The starting design is a nanobody that sits against a helical stretch and a neighboring strand of an HTH asnC-type domain-containing protein.

Target: MNLDETDRKILNKLQTDGRITNQDLAKHCNLSPSACFDRTRKLRDNGYISSYVALLGPHLNQRPLLIFIEVLLNRTTGDIFRQFAEATRRQRDILECHMVAGGFDYLIKVRMKDMAAYRKFLAEELVDMPGVRETRTYAVLEEVKSTTALPL

Starting nanobody: EVQLVESGGGVVQPGGSLRLSCAASGFTGSIGSVYWYRQAAGIERELIASIKSRGRLVYVDSVKGRFTISRDNSENTMYLQMNSLRAEDTGLYYCAASDIYLPTLTLTLYWGQGTLVTVSS

Predicted complex (target, then binder):
């Protein structure tokens, strides 16, 4: 079932205000409250809305250092990519891991308390992950824009 | 310049022993994890033994009980003691170790050139 323009309005609004009341959402989308409720329920039931979460404010962020890491693997076996991917899923400090096309194999996102914590992570955790041949560190100086919203 | 130099390879009879050494130089910090790999002719390089960054020893089943990996931090030397050698242990043996270049926080795995072990009667 394809999304219509009204469904896109609902999804766009929910991505910025997930606690909006059905009454206010209906008003925003030019729907009756019952039609808005039914549409929103169908969107959730069909998997177009995966979850609702709280985004924590910066005052509670005990890991303000954002780092991206390029990882190049030693391609001596065909299984090394699967082993590395599995290891990243078990590593709580890794927030994102993407297999990329380009001059390296994976792009990893971590958040750390400070540079000392990152050096320890590199020396004690990342070094032991399967197949790591080389990494390069990109410490973020300023988070200019970061959003989960997907414009529809 | 980071270098790893293996030594101790040679020809030995089945059931014999060899001790491989890997001398490390040029590392900017403490050597983290250390590894020994083996490559038989026409086959992919196989990890056979490692010392993880926190000291845990890991061996593949084919060498458990026969091979012992160790390190001497005071001399930056890693060892592989190989006992009860078999013909199928023949191959080129490589050491590898990781280094972190602190100015760029770059982690790199370095390899030695390899040392040949031949087990034949």
């Amino acid at each position: 079932m394809n999304l219509d323009e009204t469904d896109r309005k609902i999804l766009n609004k929910l991505q910025t205000d997930g606690r909006i009341t059905n009454q206010d959402l209906a008003k925003h989308c030019n729907l009756s409250p019952s039609a808005c409720f039914d549409r929103t329920r169908k969107l959730r039931d069909n998997g177009y809305i995966s979850s609702y979460v709280a985004l924590l404010g910066p005052h509670l962020n005990q890991r303000p250092l954002l780092i991206f890491i390029e990882v190049l693997l030693n391609r001596t076996t065909g299984d090394i990519f699967r082993q590395f991917a599995e290891a990243t899923r078990r590593q709580r400090d890794i927030l994102e891991c993407h297999m990329v096309a380009g001059g390296f194999d994976y792009l990893i996102k971590v958040r750390m308390k400070d540079m000392a914590a990152y050096r320890k992570f590199l020396a004690e955790e990342l070094v032991d992950m399967p197949g790591v041949r080389e990494t390069r560190t990109y410490a973020v100086l300023e988070e200019v824009k970061s959003t989960t919203a997907l414009p529809l | 310049e980071v270098q790893l130099v293996e030594s101790g390879g040679g020809v030995v009879q089945p059931g014999g022993s060899l001790r491989l050494s890997c001398a490390a130089s040029g590392f900017t910090g403490s050597i983290g994890s250390v590894y020994w790999y083996r490559q038989a002719a026409g086959i992919e390089r196989e990890l056979i033994a490692s010392i993880k960054s926190r000291g845990r020893l890991v061996y593949v089943d084919s060498v458990k009980g026969r091979f012992t990996i160790s390190r001497d931090n005071s001399e930056n030397t890693m060892y592989l003691q190989m006992n009860s050698l078999r013909a199928e242990d023949t191959g080129l043996y490589y050491c590898a170790a990781s280094d972190i270049y602190l100015p760029t926080l770059t982690l790199t795995l370095y390899w030695g050139q390899g040392t040949l072990v031949t087990v034949s009667s």

Residues are numbered sequentially along each chain, with no antibody scheme. CDR3 lays hydrophobic side chains around target Leu122 and Val127 and pairs its backbone with the strand at Arg133 and Thr135. CDR1 and CDR2 meet an acidic patch formed by target Glu124, Glu125 and Asp128. All structures and changes in binding come from computation, not measurement.

## Trial 1: L105D

In CDR3, Leu105 rests against target Met115, Tyr118, Arg119, Leu122 and Thr137. Aspartate here is predicted to destabilize the complex greatly, and no reliable pose emerges. Burying a charge on this largely hydrophobic surface is the likely cost. The start remains the working design.

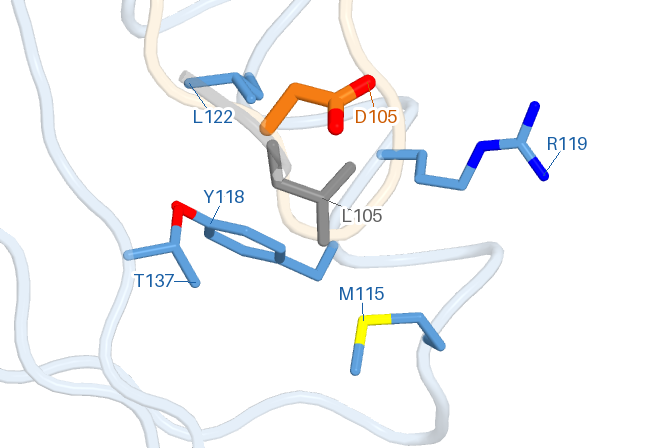
L105D laid onto the earlier pose, with the old side chain gray, the new one orange and target Met115, Tyr118, Arg119, Leu122 and Thr137 blue. Each close-up shows one of several predicted models, with close polar atoms joined by dashes; a bond that most other predictions lack is treated as absent in the text.

## Trial 2: L107P

Binder Leu107 touches target Leu122 and Val127 and makes backbone hydrogen bonds with Thr135. The predicted effect of proline is strongly negative, leaving the pose uncertain. Proline lacks an amide hydrogen and restricts the backbone, so it probably disrupts the strand pairing.

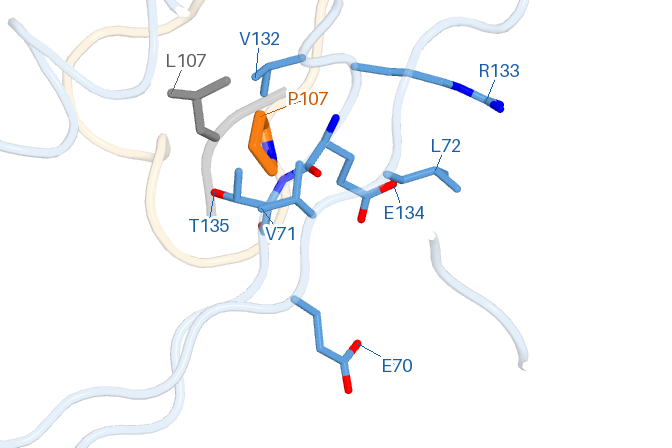
L107P overlaid on the earlier pose, near target Val132, Arg133, Glu134 and Thr135.

## Trial 3: I100F and L109I

Binder Ile100 contacts target Leu122 and Ala123, while binder Leu109 pairs its backbone with target Arg133. Together the mutations are computed to be unfavorable and are dropped. The phenyl ring may crowd the helix, but without a dependable pose or separate variants, neither mutation can be blamed.

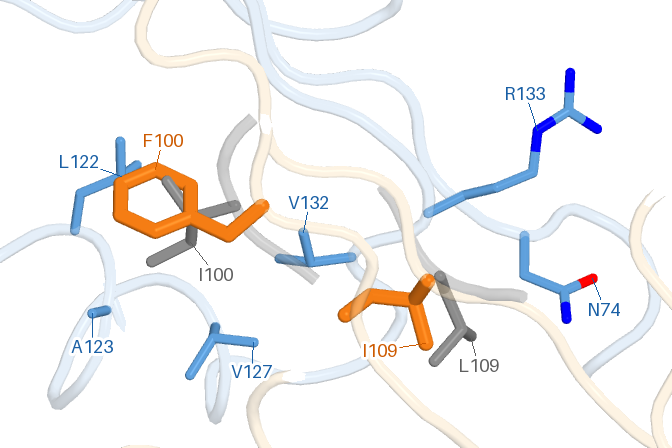
I100F and L109I with target Asn74, Leu122, Ala123 and Arg133.

## Trial 4: Y35K and L107H

Tyr35 in CDR1 hydrogen-bonds to the backbone of target Val127, a residue that binder Leu107 also touches. The pair is predicted to destabilize the complex severely, and the nanobody cannot be placed with confidence. Losing that hydrogen bond could contribute, as could putting a polar ring among hydrophobic residues.

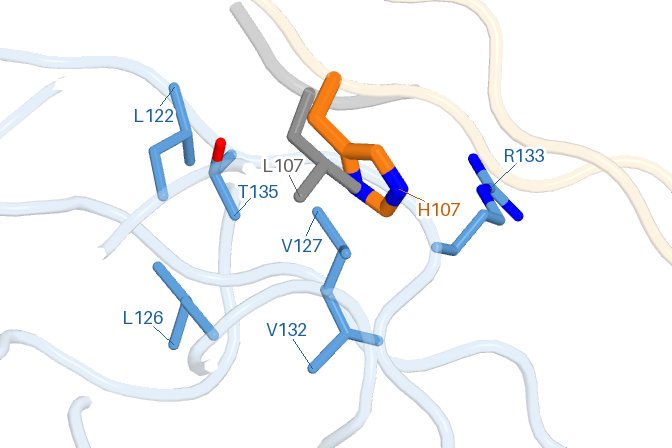
L107H among target Leu122, Leu126, Val127 and Thr135.

## Trial 5: K52D, R54N, I100Q and L109F

In CDR2, Lys52 lies against target Asp128, and Arg54 forms salt bridges with target Glu124 and Glu125. Binder Ile100 and Leu109 contact the helix and strand, respectively. This combination is computed to be highly unfavorable and yields no trustworthy pose. Removing two positive charges and adding a negative one beside the acidic patch is a plausible cause, though the CDR3 mutations may matter too.

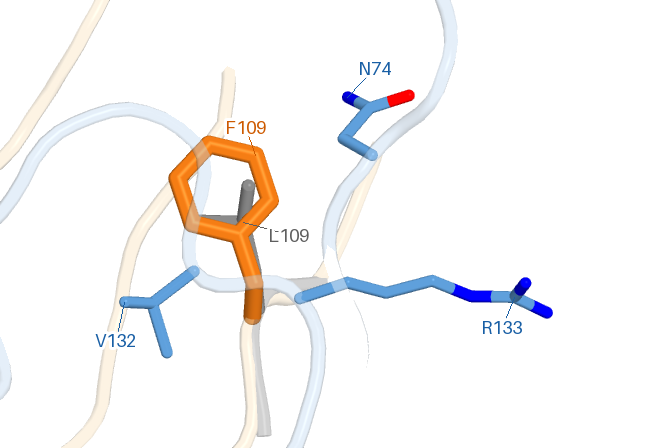
L109F overlaid on the earlier pose, beside target Asn74, Val132 and Arg133.

## Trial 6: K52L and T106R

Binder Lys52 contacts target Asp128, and binder Thr106 only grazes target Glu134 and Thr135. The predicted effect is positive, and both mutations enter the working design. Leu52 keeps the Asp128 contact. Arg106 forms a salt bridge with Glu134 but also approaches the like charge of target Arg136. This trial alone cannot apportion the gain.

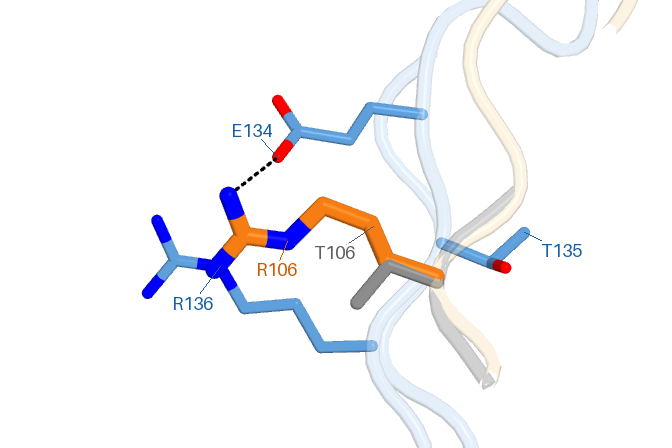
T106R beside target Glu134, Thr135 and Arg136.

## Trial 7: I100M

Binder Ile100 sits on target Leu122 and Ala123. Methionine is predicted to destabilize the complex and is not kept. It retains only the Leu122 contact, suggesting that a compact, branched side chain fits this helix surface better than a long, flexible one.

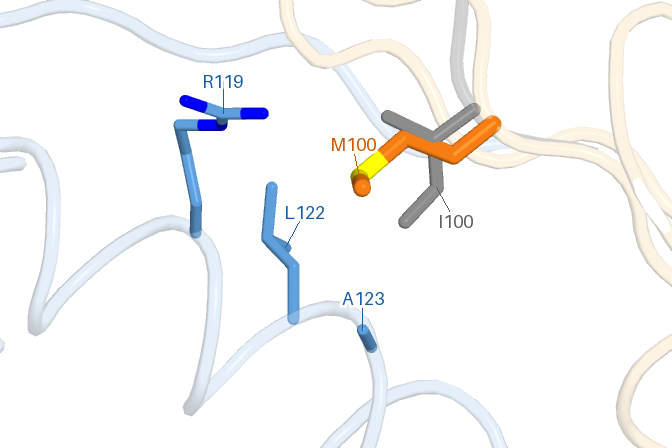
I100M near target Arg119, Leu122 and Ala123.

## Trial 8: P103D

Pro103 in CDR3 makes no consistent contact with the target. Aspartate is computed to be favorable and is carried forward. Asp103 only brushes target Arg119, but binder Leu102 now rests on that arginine, and other loop contacts are gained and lost. Charge attraction or a less constrained loop could explain the gain.

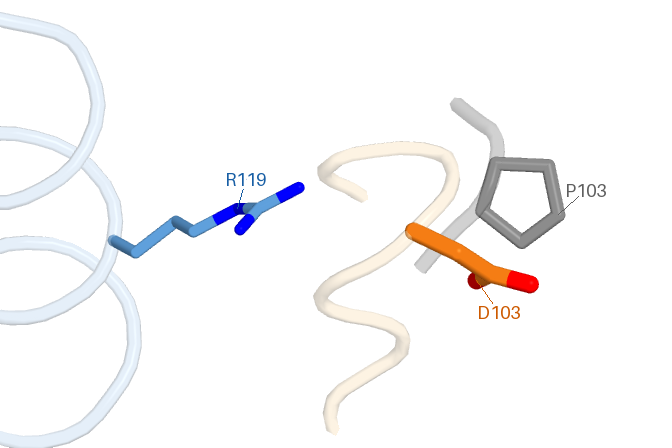
P103D near target Arg119.

## Trial 9: T108W and L109Q

Binder Thr108 skims target Arg133 and Glu134, while binder Leu109 lies against target Asn74 and Arg133. The predicted effect is negative, so the working design stands. Trp108 leans on Glu134, and Gln109 hydrogen-bonds to Asn74 while preserving the backbone pairing. These contacts do not explain the loss.

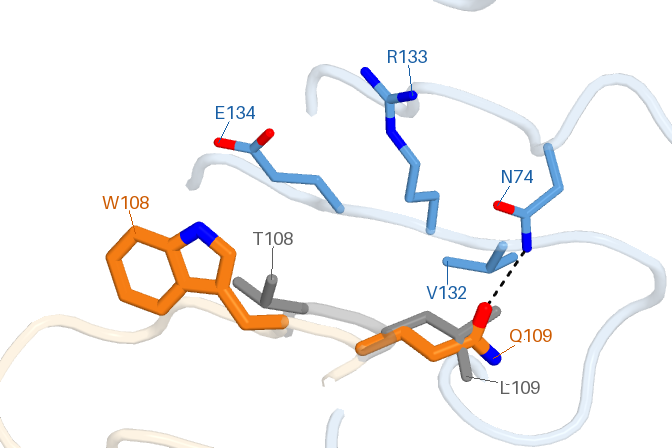
T108W and L109Q with target Asn74, Arg133 and Glu134.

## Trial 10: L107H

Binder Leu107 nestles among target Leu122, Val127, Val132 and Thr135. Histidine alone is predicted to destabilize the complex greatly, with no reliable pose. The site appears to need an aliphatic side chain, and this mutation could by itself account for the loss in trial 4.

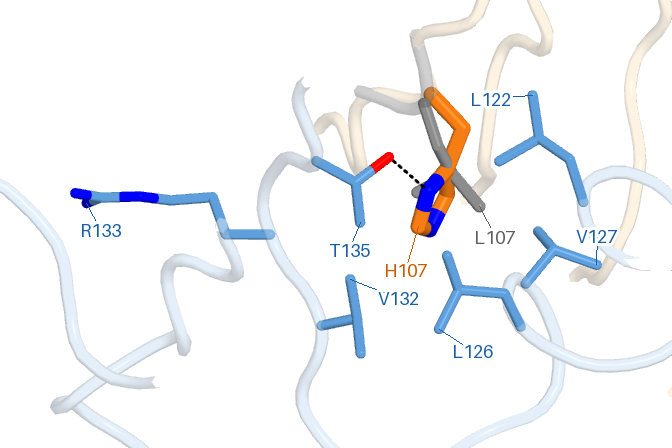
L107H facing target Leu122, Val127, Val132 and Thr135.

## Trial 11: S53D

Ser53 in CDR2 hydrogen-bonds to target Asp128 and to the backbone of target Glu124. Aspartate is computed to be very unfavorable, and the pose is unresolved. It replaces a hydrogen-bond donor with a negative charge that the acidic patch probably repels.

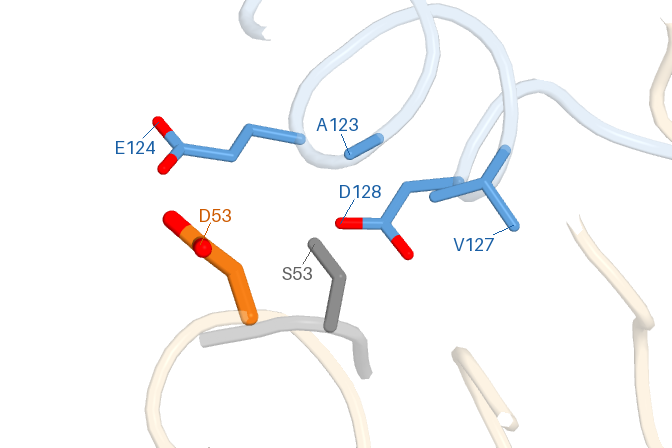
S53D overlaid on the earlier pose, near target Glu124 and Asp128.

## Trial 12: S53Y

Binder Ser53, which holds target Asp128 through both backbone and side chain, becomes tyrosine. The predicted effect is strongly negative, with no dependable pose, so serine stays. Tyrosine has a hydroxyl too, but its ring is probably too large to reproduce serine's close hydrogen bonds.

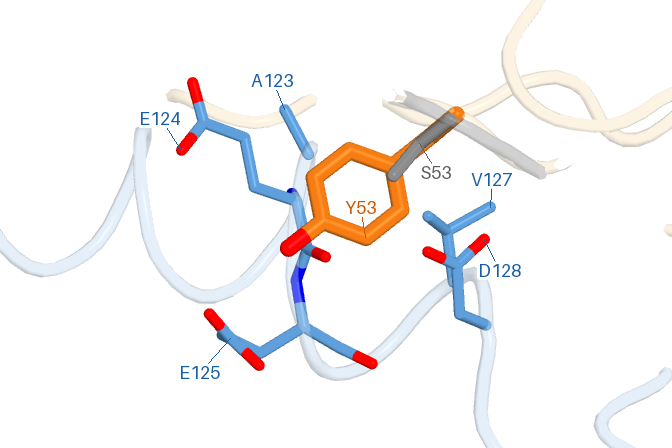
S53Y overlaid on the earlier pose, near target Glu124, Glu125 and Asp128.

## Trial 13: L107I

Binder Leu107 contacts target Leu122, Val127, Val132 and Thr135. Its isomer isoleucine is predicted to stabilize the complex and joins the working design. Ile107 keeps the backbone bonds to Thr135 and reaches target Leu126, though Val132 drops from its contacts in this model. Moving the branch point may improve the fit, and β-branched residues generally suit strands.

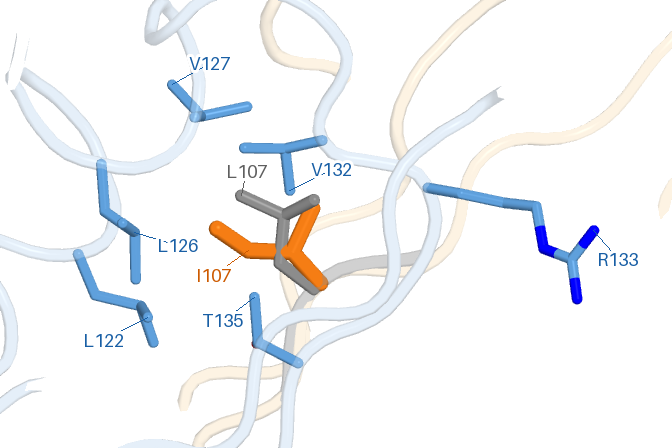
L107I among target Leu122, Leu126, Val127 and Thr135.

## Trial 14: S33A

Ser33 in CDR1 hydrogen-bonds to target Asp128. Alanine leaves predicted stability essentially unchanged and is not adopted. It makes only glancing contact with target Val127 and Asp128, so the lost hydrogen bond seems to contribute little.

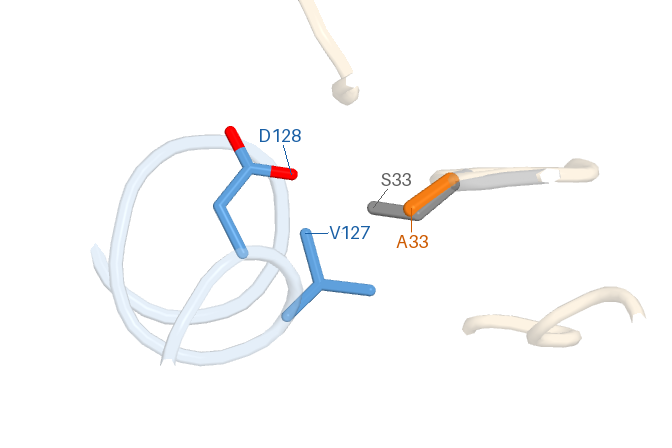
S33A beside target Val127 and Asp128.

## Trial 15: S33A and R106T

Binder Ser33 bonds to target Asp128, and binder Arg106 pairs with target Glu134 close to Arg136. The predicted effect is about neutral, and the working design is unchanged. Thr106 makes only faint contacts. Since S33A alone is also neutral, the salt bridge appears dispensable, perhaps offset by repulsion from Arg136. This points indirectly to K52L as the useful mutation in trial 6.

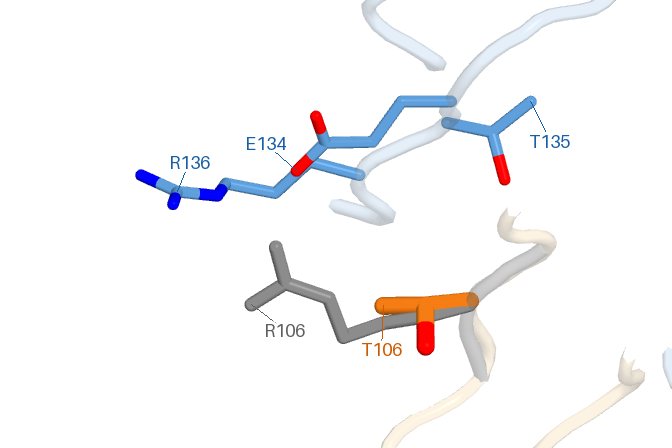
R106T beside target Glu134, Thr135 and Arg136.

## Trial 16: I100V, Y101N, R106T and L109Q

On the helix side, binder Ile100 touches target Leu122, Ala123 and Val127, and binder Tyr101 grazes Leu122. Binder Arg106 pairs with target Glu134, and binder Leu109 contacts target Asn74 and Arg133. The set is computed to be favorable, and all four mutations are kept.

Val100 retains Ala123 and Val127, Asn101 has no steady partner, Thr106 gives up the salt bridge, and Gln109 hydrogen-bonds to Asn74. Elsewhere, binder Leu105 regains target Leu122, and binder Ser33 loses its bond to target Asp128. No single mutation can be credited, particularly as L109Q also appears in the unfavorable pair of trial 9.

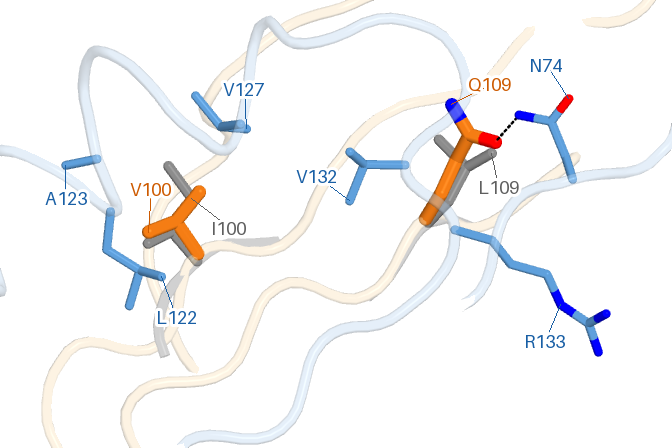
I100V and L109Q with target Asn74, Ala123, Val127 and Arg133.

## The resulting design

The best design of the series comes from trial 16 and is predicted to form a far more stable complex than the start. It carries K52L, I100V, Y101N, P103D, L107I and L109Q.

Sequence: EVQLVESGGGVVQPGGSLRLSCAASGFTGSIGSVYWYRQAAGIERELIASILSRGRLVYVDSVKGRFTISRDNSENTMYLQMNSLRAEDTGLYYCAASDVNLDTLTITQYWGQGTLVTVSS

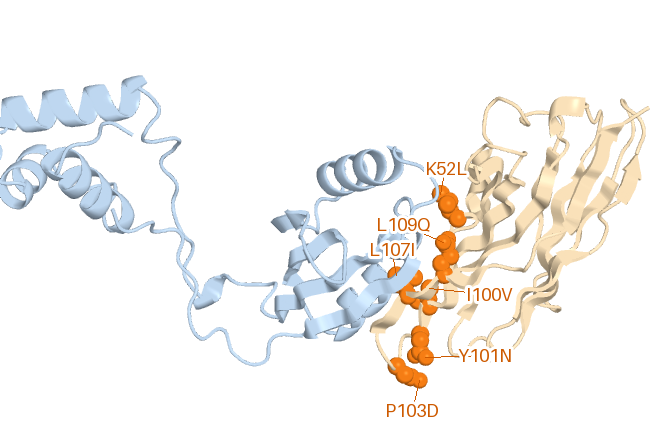
The whole final complex, with the target pale blue, the binder pale orange and side chains that differ from the start as orange spheres.

The predictions favor a CDR3 that pairs its backbone with target Arg133 and Thr135 while covering the hydrophobic surface around Leu122 with aliphatic side chains: leucine at binder position 105, isoleucine at 107 and a compact, branched residue at 100. Aspartate is preferred to proline at 103, near target Arg119. At the acidic patch, the favored binder keeps a small hydrogen-bond donor, Ser53, flanked by Leu52 and the salt-bridging Arg54. The polar contacts from binder positions 33 and 106 appear optional.

The predictions argue against a negative charge at 105, proline or histidine at 107, methionine at 100, and an acidic or bulky side chain at 53.